What makes a nanobody design better against a RidA family protein from Helcobacillus massiliensis

The target is a RidA family protein from Helcobacillus massiliensis, and the sequence shown may be just one domain of it. RidA proteins are best known for clearing reactive enamine and imine intermediates in metabolism. The binder is a nanobody of 120 residues. Structures and outcomes alike are computed: every ranking below comes from scoring a predicted interface, and nothing here was measured at the bench.

Target: MNRRTPRPVGPCAQPAQYSGGTMPDGIAAQTKQTLKNVEAILAEAGCTLDDALKVTVHLADLDDFAGFDAAYAPFFTEPRSVRTTVGSALLGGILVEIDVIARRRD

Starting nanobody: QVQLQESGGGLVQAGGSLRLSCAASGSIFRIFSSGWYRQAPGKQRELLASILDNGKIFYADSVKDRFTISRDNAKNTVYLQINSLKPEDTAVYYCNSVFFIGPRSAEDYWGQGTQVTVSS

Predicted structure:
């Protein structure tokens, strides 16, 4: 069976969009919430996080990597996702931002 | 190009121990993070342990006190000592290394995995 040519779903670049402006405390809680937000966007396109072709992670502090990754790993069933992690200045007390390009399932 | 190769897996009786190794080869740049994961069929991927370039170590609650991560920078090798093994520890074990590709960015590299099977 030939593999389907991937069609990326556009970037899911809004990981912390919420009413009221309150962020969860700490890297683990923010990572979980960000991934739940990404999951919701992907679901509108009929995709899951396991459809991810590339994940870009922005961390305000690279020393948070282990705490971030412990919260991140259970959301995926494939340990081989392509991921780039970048130390970035983030606004508004945000500790993590996650962008996903995913394969369309049509 | 970087390659990661796990070794040290196999079949072991409950209560036994194994030492997993992850050797990096190829064009090795500065490592930001090294880690060990496992995944059993039908289960979520689990981060077990990691070590950052600054020496900070993380263990998952499920394995702390039984597993120990260490590294030998001269050999570009990361180890996972896995003691007091239980049938529930049966899984494919993967090593991960995260290399700097710029001053503030890093990318993951993964090994092929090594099977650990714990019999009762």
């Amino acid at each position: 069976m030939n593999r389907r040519t991937p069609r990326p779903v556009g970037p899911c670049a809004q990981p912390a969009q919420y009413s009221g402006g309150t962020m969860p405390d700490g890297i683990a809680a923010q990572t979980k919430q960000t991934l739940k937000n990404v999951e919701a966007i992907l679901a509108e396109a009929g995709c899951t996080l396991d459809d991810a072709l590339k994940v870009t992670v922005h961390l305000a502090d690279l020393d948070d990597f282990a705490g971030f990754d412990a919260a991140y790993a259970p959301f995926f069933t494939e340990p081989r996702s392509v991921r780039t992690t970048v130390g970035s200045a983030l606004l508004g007390g945000i500790l993590v931002e996650i962008d996903v390009i995913a394969r369309r399932r049509d | 190009q970087v390659q990661l190769q796990e070794s040290g897996g196999g079949l072991v009786q409950a209560g036994g121990s194994l030492r997993l190794s992850c050797a990096a080869s190829g064009s090795i740049f500065r490592i930001f993070s090294s880690g060990w994961y496992r995944q059993a069929p039908g289960k979520q991927r689990e981060l077990l342990a990691s070590i950052l370039d600054n020496g900070k170590i993380f263990y998952a609650d499920s394995v702390k006190d039984r597993f120990t991560i260490s590294r030998d920078n001269a050999k570009n090798t990361v180890y996972l000592q896995i003691n007091s093994l239980k049938p529930e520890d049966t899984a494919v074990y993967y090593c991960n290394s995260v290399f700097f590709i710029g001053p503030r960015s890093a990318e993951d590299y993964w090994g092929q995995g090594t099977q650990v099977t714990v019999s009762s």

Residue numbers run sequentially along each chain, so they won't match the usual antibody numbering schemes.

The site on the target has three parts. One is a helical face with L62, D63, F65, A66, D69, A70 and A73, which is greasy but dotted with two acids. The next is a loop from F76 to S81. The last is an exposed strand, R83 to G87. In the starting model, the nanobody's CDR1 and CDR2 sat on the helices, with F32 on L62 and F65, S33 on F65, and N54 hydrogen-bonded to D63. Its CDR3 ran along the strand, where R104, A106 and D108 paired backbone to backbone with G87, T85 and R83, and D108 also formed a salt bridge with R83. Framework residues filled in the rest: Y37 bonded to D69, while Q44, R45 and W110 worked around P74, E78 and P79.

The first design carried F to W at position 32, in CDR1. The old phenylalanine lay against the target's L62 and F65. This design ranked far worse than the starting nanobody, which stayed the incumbent. The model gave no trustworthy placement for W32, so there were no new contacts to read. Tryptophan is aromatic too, so the likelier problem was its extra bulk in that setting.

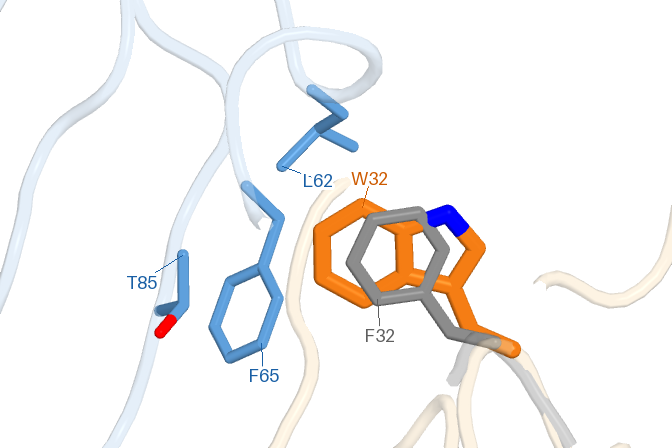
Close-up of F to W at position 32, with the old side chain in gray, the new one in orange and the target's L62, F65 and T85 in blue. In every panel, a dashed line is a polar contact in that particular model; the text follows the consensus of the predictions, so the two can differ.

Next came two substitutions together: N to W at position 54 in CDR2 and E to Y at position 107 in CDR3. N54 had hydrogen-bonded to the target's D63, and E107 had bonded to and rested on T84. The pair scored far below the incumbent, which was kept. Neither new residue could be placed reliably. Both changes swapped a polar side chain for a large aromatic one at a spot with a polar partner, which may be why, but the design can't say which of them did the harm.

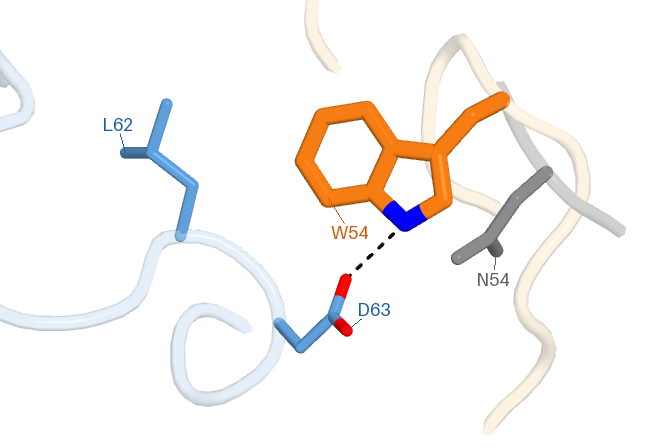
Close-up of N to W at position 54, with the target's L62 and D63 drawn.

Another double followed, S to D at position 50 in CDR2 and A to G at position 106 in CDR3. S50 only grazed the target's A66, while A106 made a backbone-to-backbone hydrogen bond with T85 on the strand. This one also ranked far worse, and the incumbent stood. The interface was not predicted with any confidence. An acid facing a small nonpolar alanine is a poor match, and glycine makes a loop floppier, so either could have contributed.

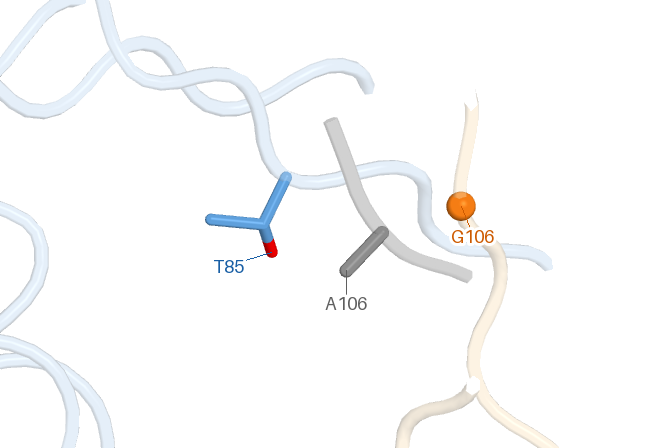
Close-up of A to G at position 106, with the variant laid onto the earlier design's pose and the target's T85 drawn.

Position 106 then came up by itself, with A to Q. The alanine's role was the same backbone pairing with the target's T85. The glutamine design ranked worse, though not by the widest of margins, and the incumbent was unchanged. Once more the model offered no dependable pose. My inference is that a long polar side chain is harder to fit where the backbone runs close to the target strand.

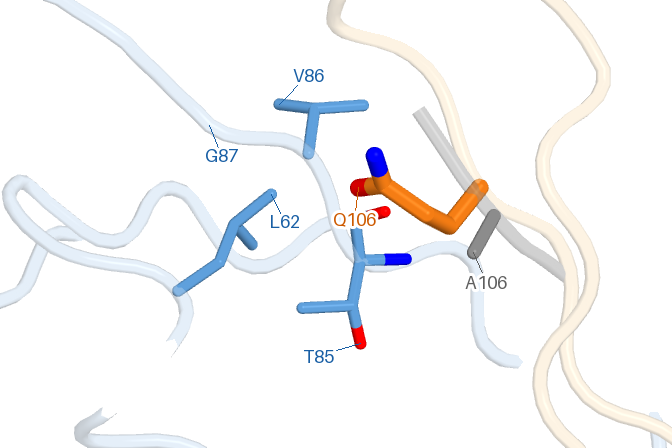
Close-up of A to Q at position 106, with the target's L62, T85, V86 and G87 drawn.

The next design paired S to Y at position 33 in CDR1 with S to E at position 105 in CDR3. S33 was a small residue against the target's F65, and S105 merely brushed T85 and V86. Together they ranked better, and this design became the incumbent. Y33 now covered both F65 and A66, and E105 rested on T84 and V86. A few contacts elsewhere were given up: L47 on D69, L52 on F65, and F58 on A70. Larger side chains covering more of the target would explain the gain, but the credit can't be divided between the two.

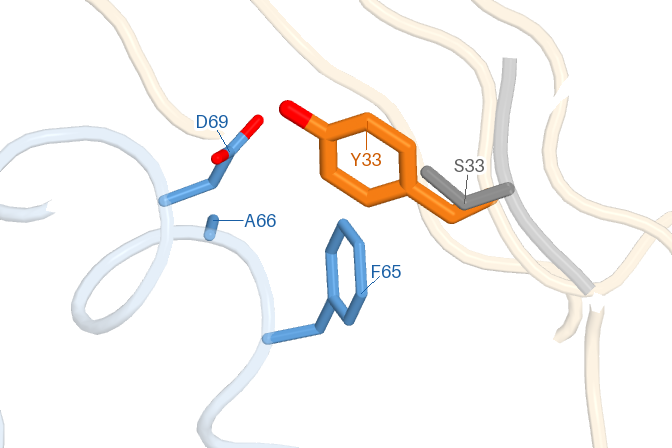
Close-up of S to Y at position 33, with the target's F65, A66 and D69 drawn.

On that new background came L to Q at position 52 in CDR2, with P to R at position 103 in CDR3. L52 now leaned on the target's D63, and the nanobody's P103 had no lasting contact. The result was level with the incumbent, which was retained. The Q52 side chain hydrogen-bonded to the backbone of L62, K56 gained a similar bond to the backbone of D63, and R103 of the nanobody still touched nothing consistently. The new polar contacts may simply have offset the lost leucine packing.

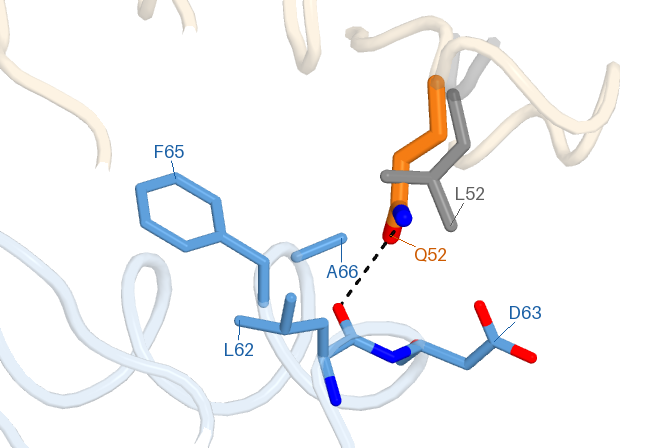
Close-up of L to Q at position 52, with the target's L62, D63, F65 and A66 drawn.

F to W at position 32 then returned, this time alongside L to Q at position 52. F32 still sat on the target's L62 and F65, and L52 on D63. The combination scored far below the incumbent, so nothing was carried forward. Neither residue had a believable placement. Since Q52 had been tolerated in the previous design, the bulk of tryptophan is the natural suspect, though the two might also clash only as a pair.

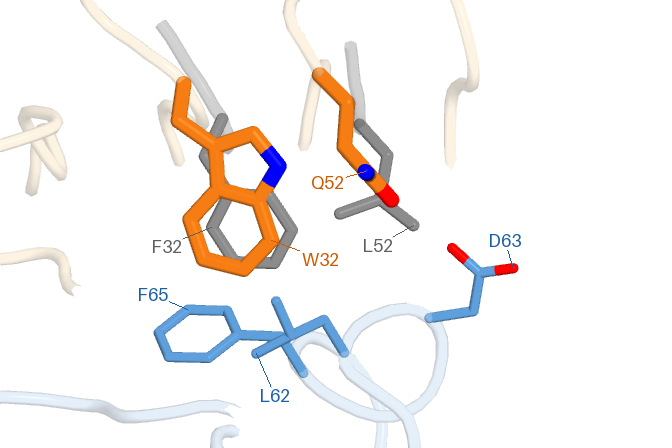
Close-up of F to W at position 32 and L to Q at position 52, with the target's L62, D63 and F65 drawn.

Position 52 was next changed alone, L to I. The leucine's contact was with the target's D63. This design ranked far worse, and the incumbent held. No confident interface came out of the model. Isoleucine is as greasy as leucine and about the same size, so greasiness can't be the explanation; the different branching may matter, but the contacts don't settle it.

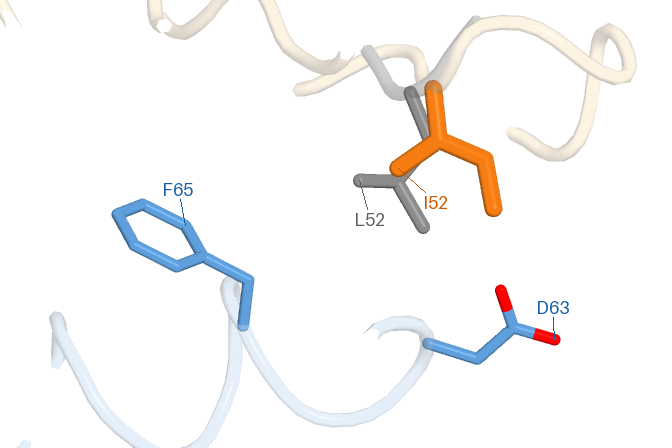
Close-up of L to I at position 52, with the target's D63 and F65 drawn.

Then came V to A at position 98, at the start of CDR3. V98 had packed against the target's F65. The alanine design ranked better and took over as the incumbent. A98 made no lasting contact with the target, while D108 picked up a backbone-to-backbone hydrogen bond with R83. A lost contact alongside a better rank is a useful reminder that counting contacts isn't enough. Perhaps the smaller side chain let the rest of the interface settle, but that is a guess.

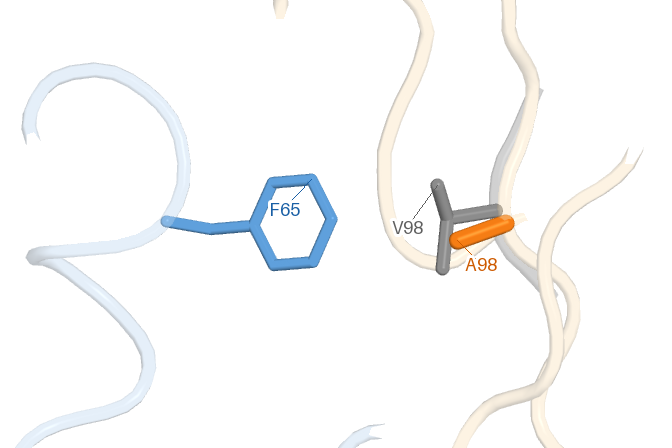
Close-up of V to A at position 98, with the target's F65 drawn.

With A98 in place, F to W at position 32 was tried again, as the only change. The phenylalanine was still on the target's L62 and F65. This time the design scored above the incumbent and replaced it. W32 kept both of those contacts and added T85, and Y109 gained contact with S81. The same substitution had failed on two earlier backgrounds, both with V98. Since residue 98 had also touched F65, trimming it may have made room for the larger ring, although the backgrounds differed in other ways too.

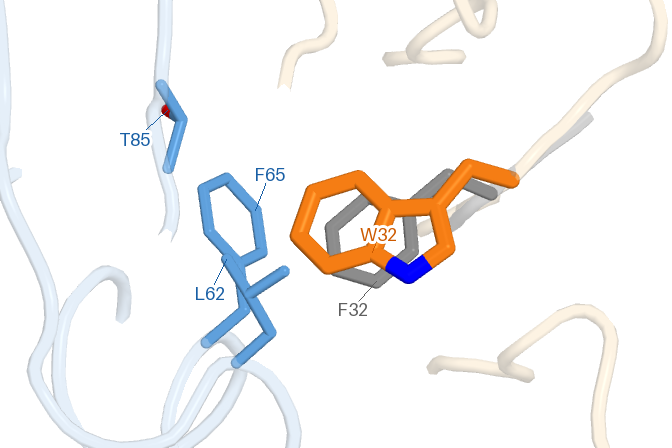
Close-up of F to W at position 32, with the target's L62, F65 and T85 drawn.

R to F at position 104, in CDR3, came next. R104 met the target's G87 in three ways: a backbone-to-backbone hydrogen bond, a side-chain hydrogen bond to the G87 backbone, and packing. The phenylalanine design ranked far worse, leaving the incumbent in place. F104 kept only the backbone pairing. E107 lost T84, Y109 lost S81, and W110 exchanged its backbone bond to S81 for a side-chain bond to the backbone of P79. Phenylalanine's side chain can't form the hydrogen bond arginine did, which probably explains part of the drop.

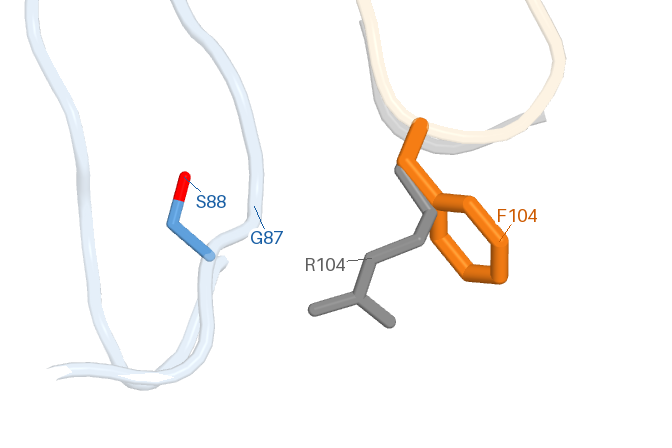
Close-up of R to F at position 104, with the target's G87 and S88 drawn.

S to D at position 50 reappeared, now with I to Y at position 101 in CDR3. S50 grazed the target's A66 and I101 grazed T84. The pair ranked worse, and the incumbent stayed. The nanobody shifted to a different pose in which D50 formed a salt bridge with the target's R103, while Y101 had no stable contact. An acid may have favored a basic partner away from the original footprint, but with two changes the cause is open.

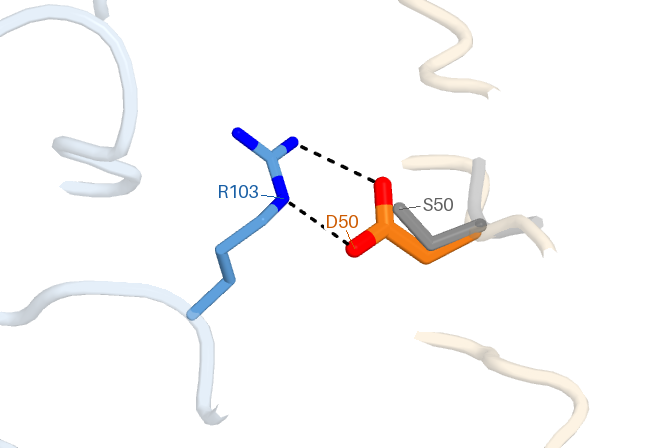
Close-up of S to D at position 50, with the old binder laid onto the new pose and the target's R103 drawn.

The following design had Y to W at position 33 and E to V at position 105. Y33 was on the target's F65, and E105 on T84 and V86. It scored below the incumbent, which was kept. W33 still covered F65, but V105 reached only V86, and Y109 lost S81. The shorter valine covering less of the strand is a reasonable explanation, though W33 can't be cleared of blame.

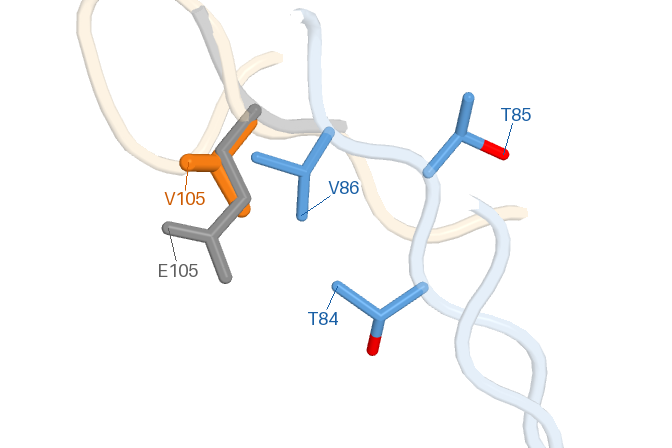
Close-up of E to V at position 105, with the target's T84, T85 and V86 drawn.

Y to R at position 109, near the end of CDR3, was a single change. Y109 packed on the target's S81. The arginine design ranked worse, so the tyrosine remained. R109 hardly met S81, and L52 lost its contact with D63. A flexible, charged chain seems a poor stand-in for a flat aromatic ring here.

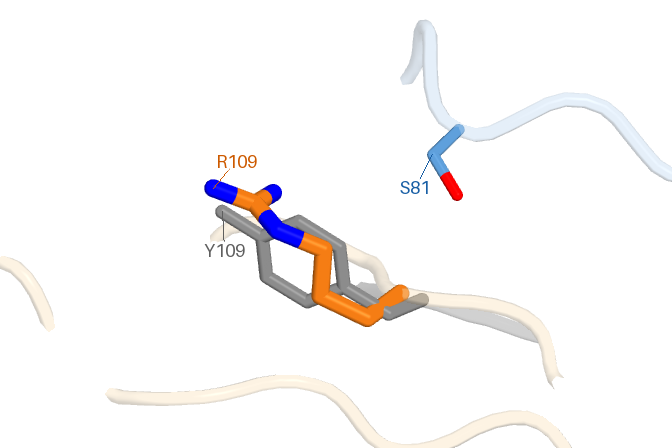
Close-up of Y to R at position 109, with the target's S81 drawn.

R to S at position 30, in CDR1, removed a residue with no consistent target contact. The design ranked about even with the incumbent, which was retained. S30 didn't reach the target either, so a flat result is what one would expect.

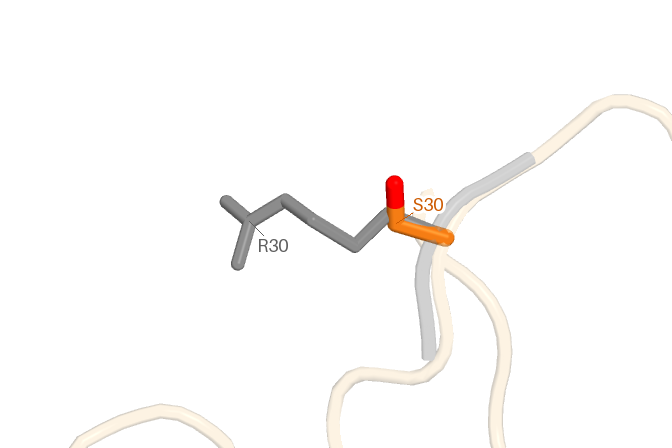
Close-up of R to S at position 30, where no target residue is close enough to be drawn.

Position 109 came up again, as Y to L. The tyrosine's partner was still the target's S81. This design ranked far worse, and the incumbent stood. L109 had no lasting contact with the target. Leucine is greasy but not aromatic, so with the arginine result it suggests that the ring itself matters.

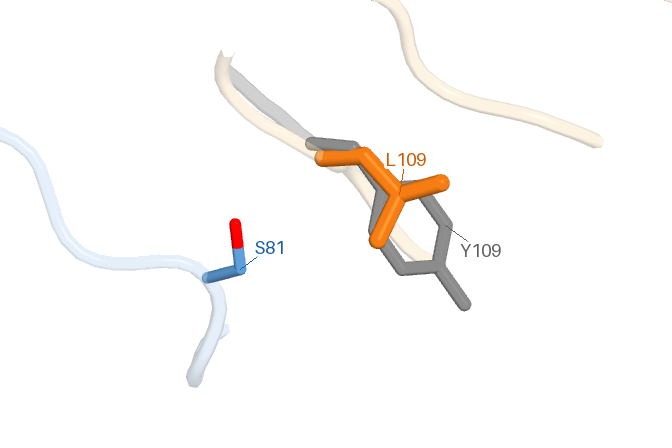
Close-up of Y to L at position 109, with the target's S81 drawn.

Next, L to I at position 52 was combined with D to E at position 108 in CDR3. L52 was on the target's D63, and D108 held R83 through backbone pairing, packing and a salt bridge. The design scored far below the incumbent, with no credible pose, and was dropped. I52 had already failed alone, so this says little about E108, which keeps the charge on a longer arm.

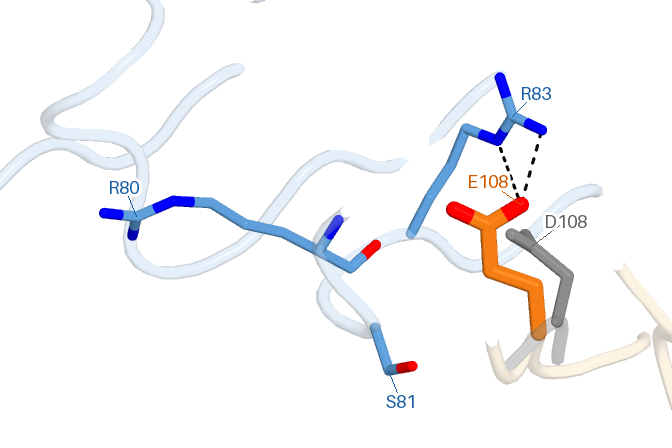
Close-up of D to E at position 108, with the target's R80, S81 and R83 drawn.

The last design had N to E at position 96, at the base of CDR3. N96 only skimmed the target's D69 and R83. It ranked far worse, and the incumbent was kept. E96 had no reliable placement. A new negative charge near D69 could be repelled, and R83 evidently didn't make up for it.

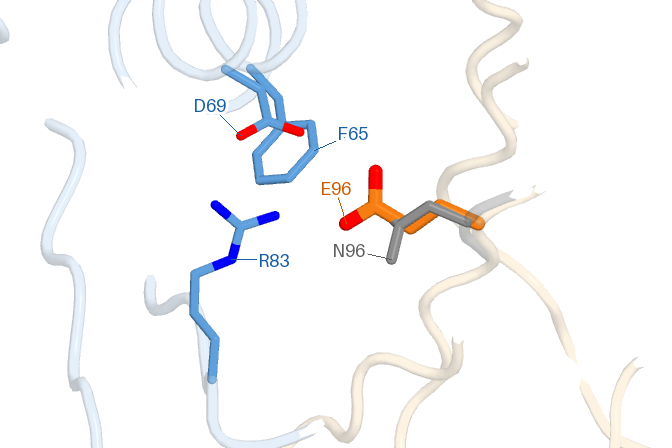
Close-up of N to E at position 96, with the variant laid onto the earlier design's pose and the target's F65, D69 and R83 drawn.

The overall best is therefore the design that took W at position 32, and it also carries Y33, A98 and E105. It ranked far better than the starting nanobody, with a predicted interface of moderate confidence.

Final nanobody: QVQLQESGGGLVQAGGSLRLSCAASGSIFRIWYSGWYRQAPGKQRELLASILDNGKIFYADSVKDRFTISRDNAKNTVYLQINSLKPEDTAVYYCNSAFFIGPREAEDYWGQGTQVTVSS

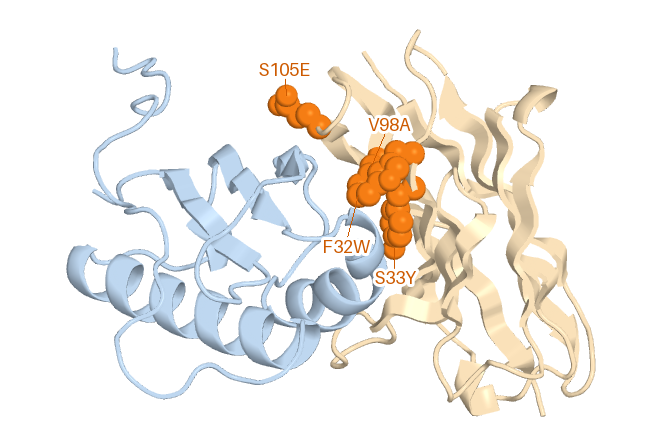
The whole final complex, with the target in pale blue, the binder in pale orange and the side chains that differ from the start shown as orange spheres.

So what does this target want, as far as the predictions go? On the helical face, they favor broad aromatic side chains from CDR1 over L62 and F65: tryptophan at 32, provided its surroundings allow it, and tyrosine at 33, though 33 was never changed alone. A small residue at 98 is favored and may be what makes tryptophan at 32 workable. At 52, keep leucine and avoid isoleucine; glutamine looked tolerable until it was combined with W32. Keep N54 near D63, with the caveat that its replacement was only tested in a pair.

Along the strand, the predictions favor arginine at 104 for G87 and a small alanine at 106 beside T85. Glutamate at 105 looks useful against T84 and V86, though it always changed alongside position 33. D108 matches the charge of R83 well, but its own importance was never isolated. Position 109 calls for an aromatic ring beside S81, as neither arginine nor leucine replaced tyrosine. Avoid adding an acid at 96, near D69, and be wary of one at 50, which lost out in both pairings. Position 30 appears free to vary. Above all, retest a failed substitution when its neighbors change, because W32 went from far worse to better.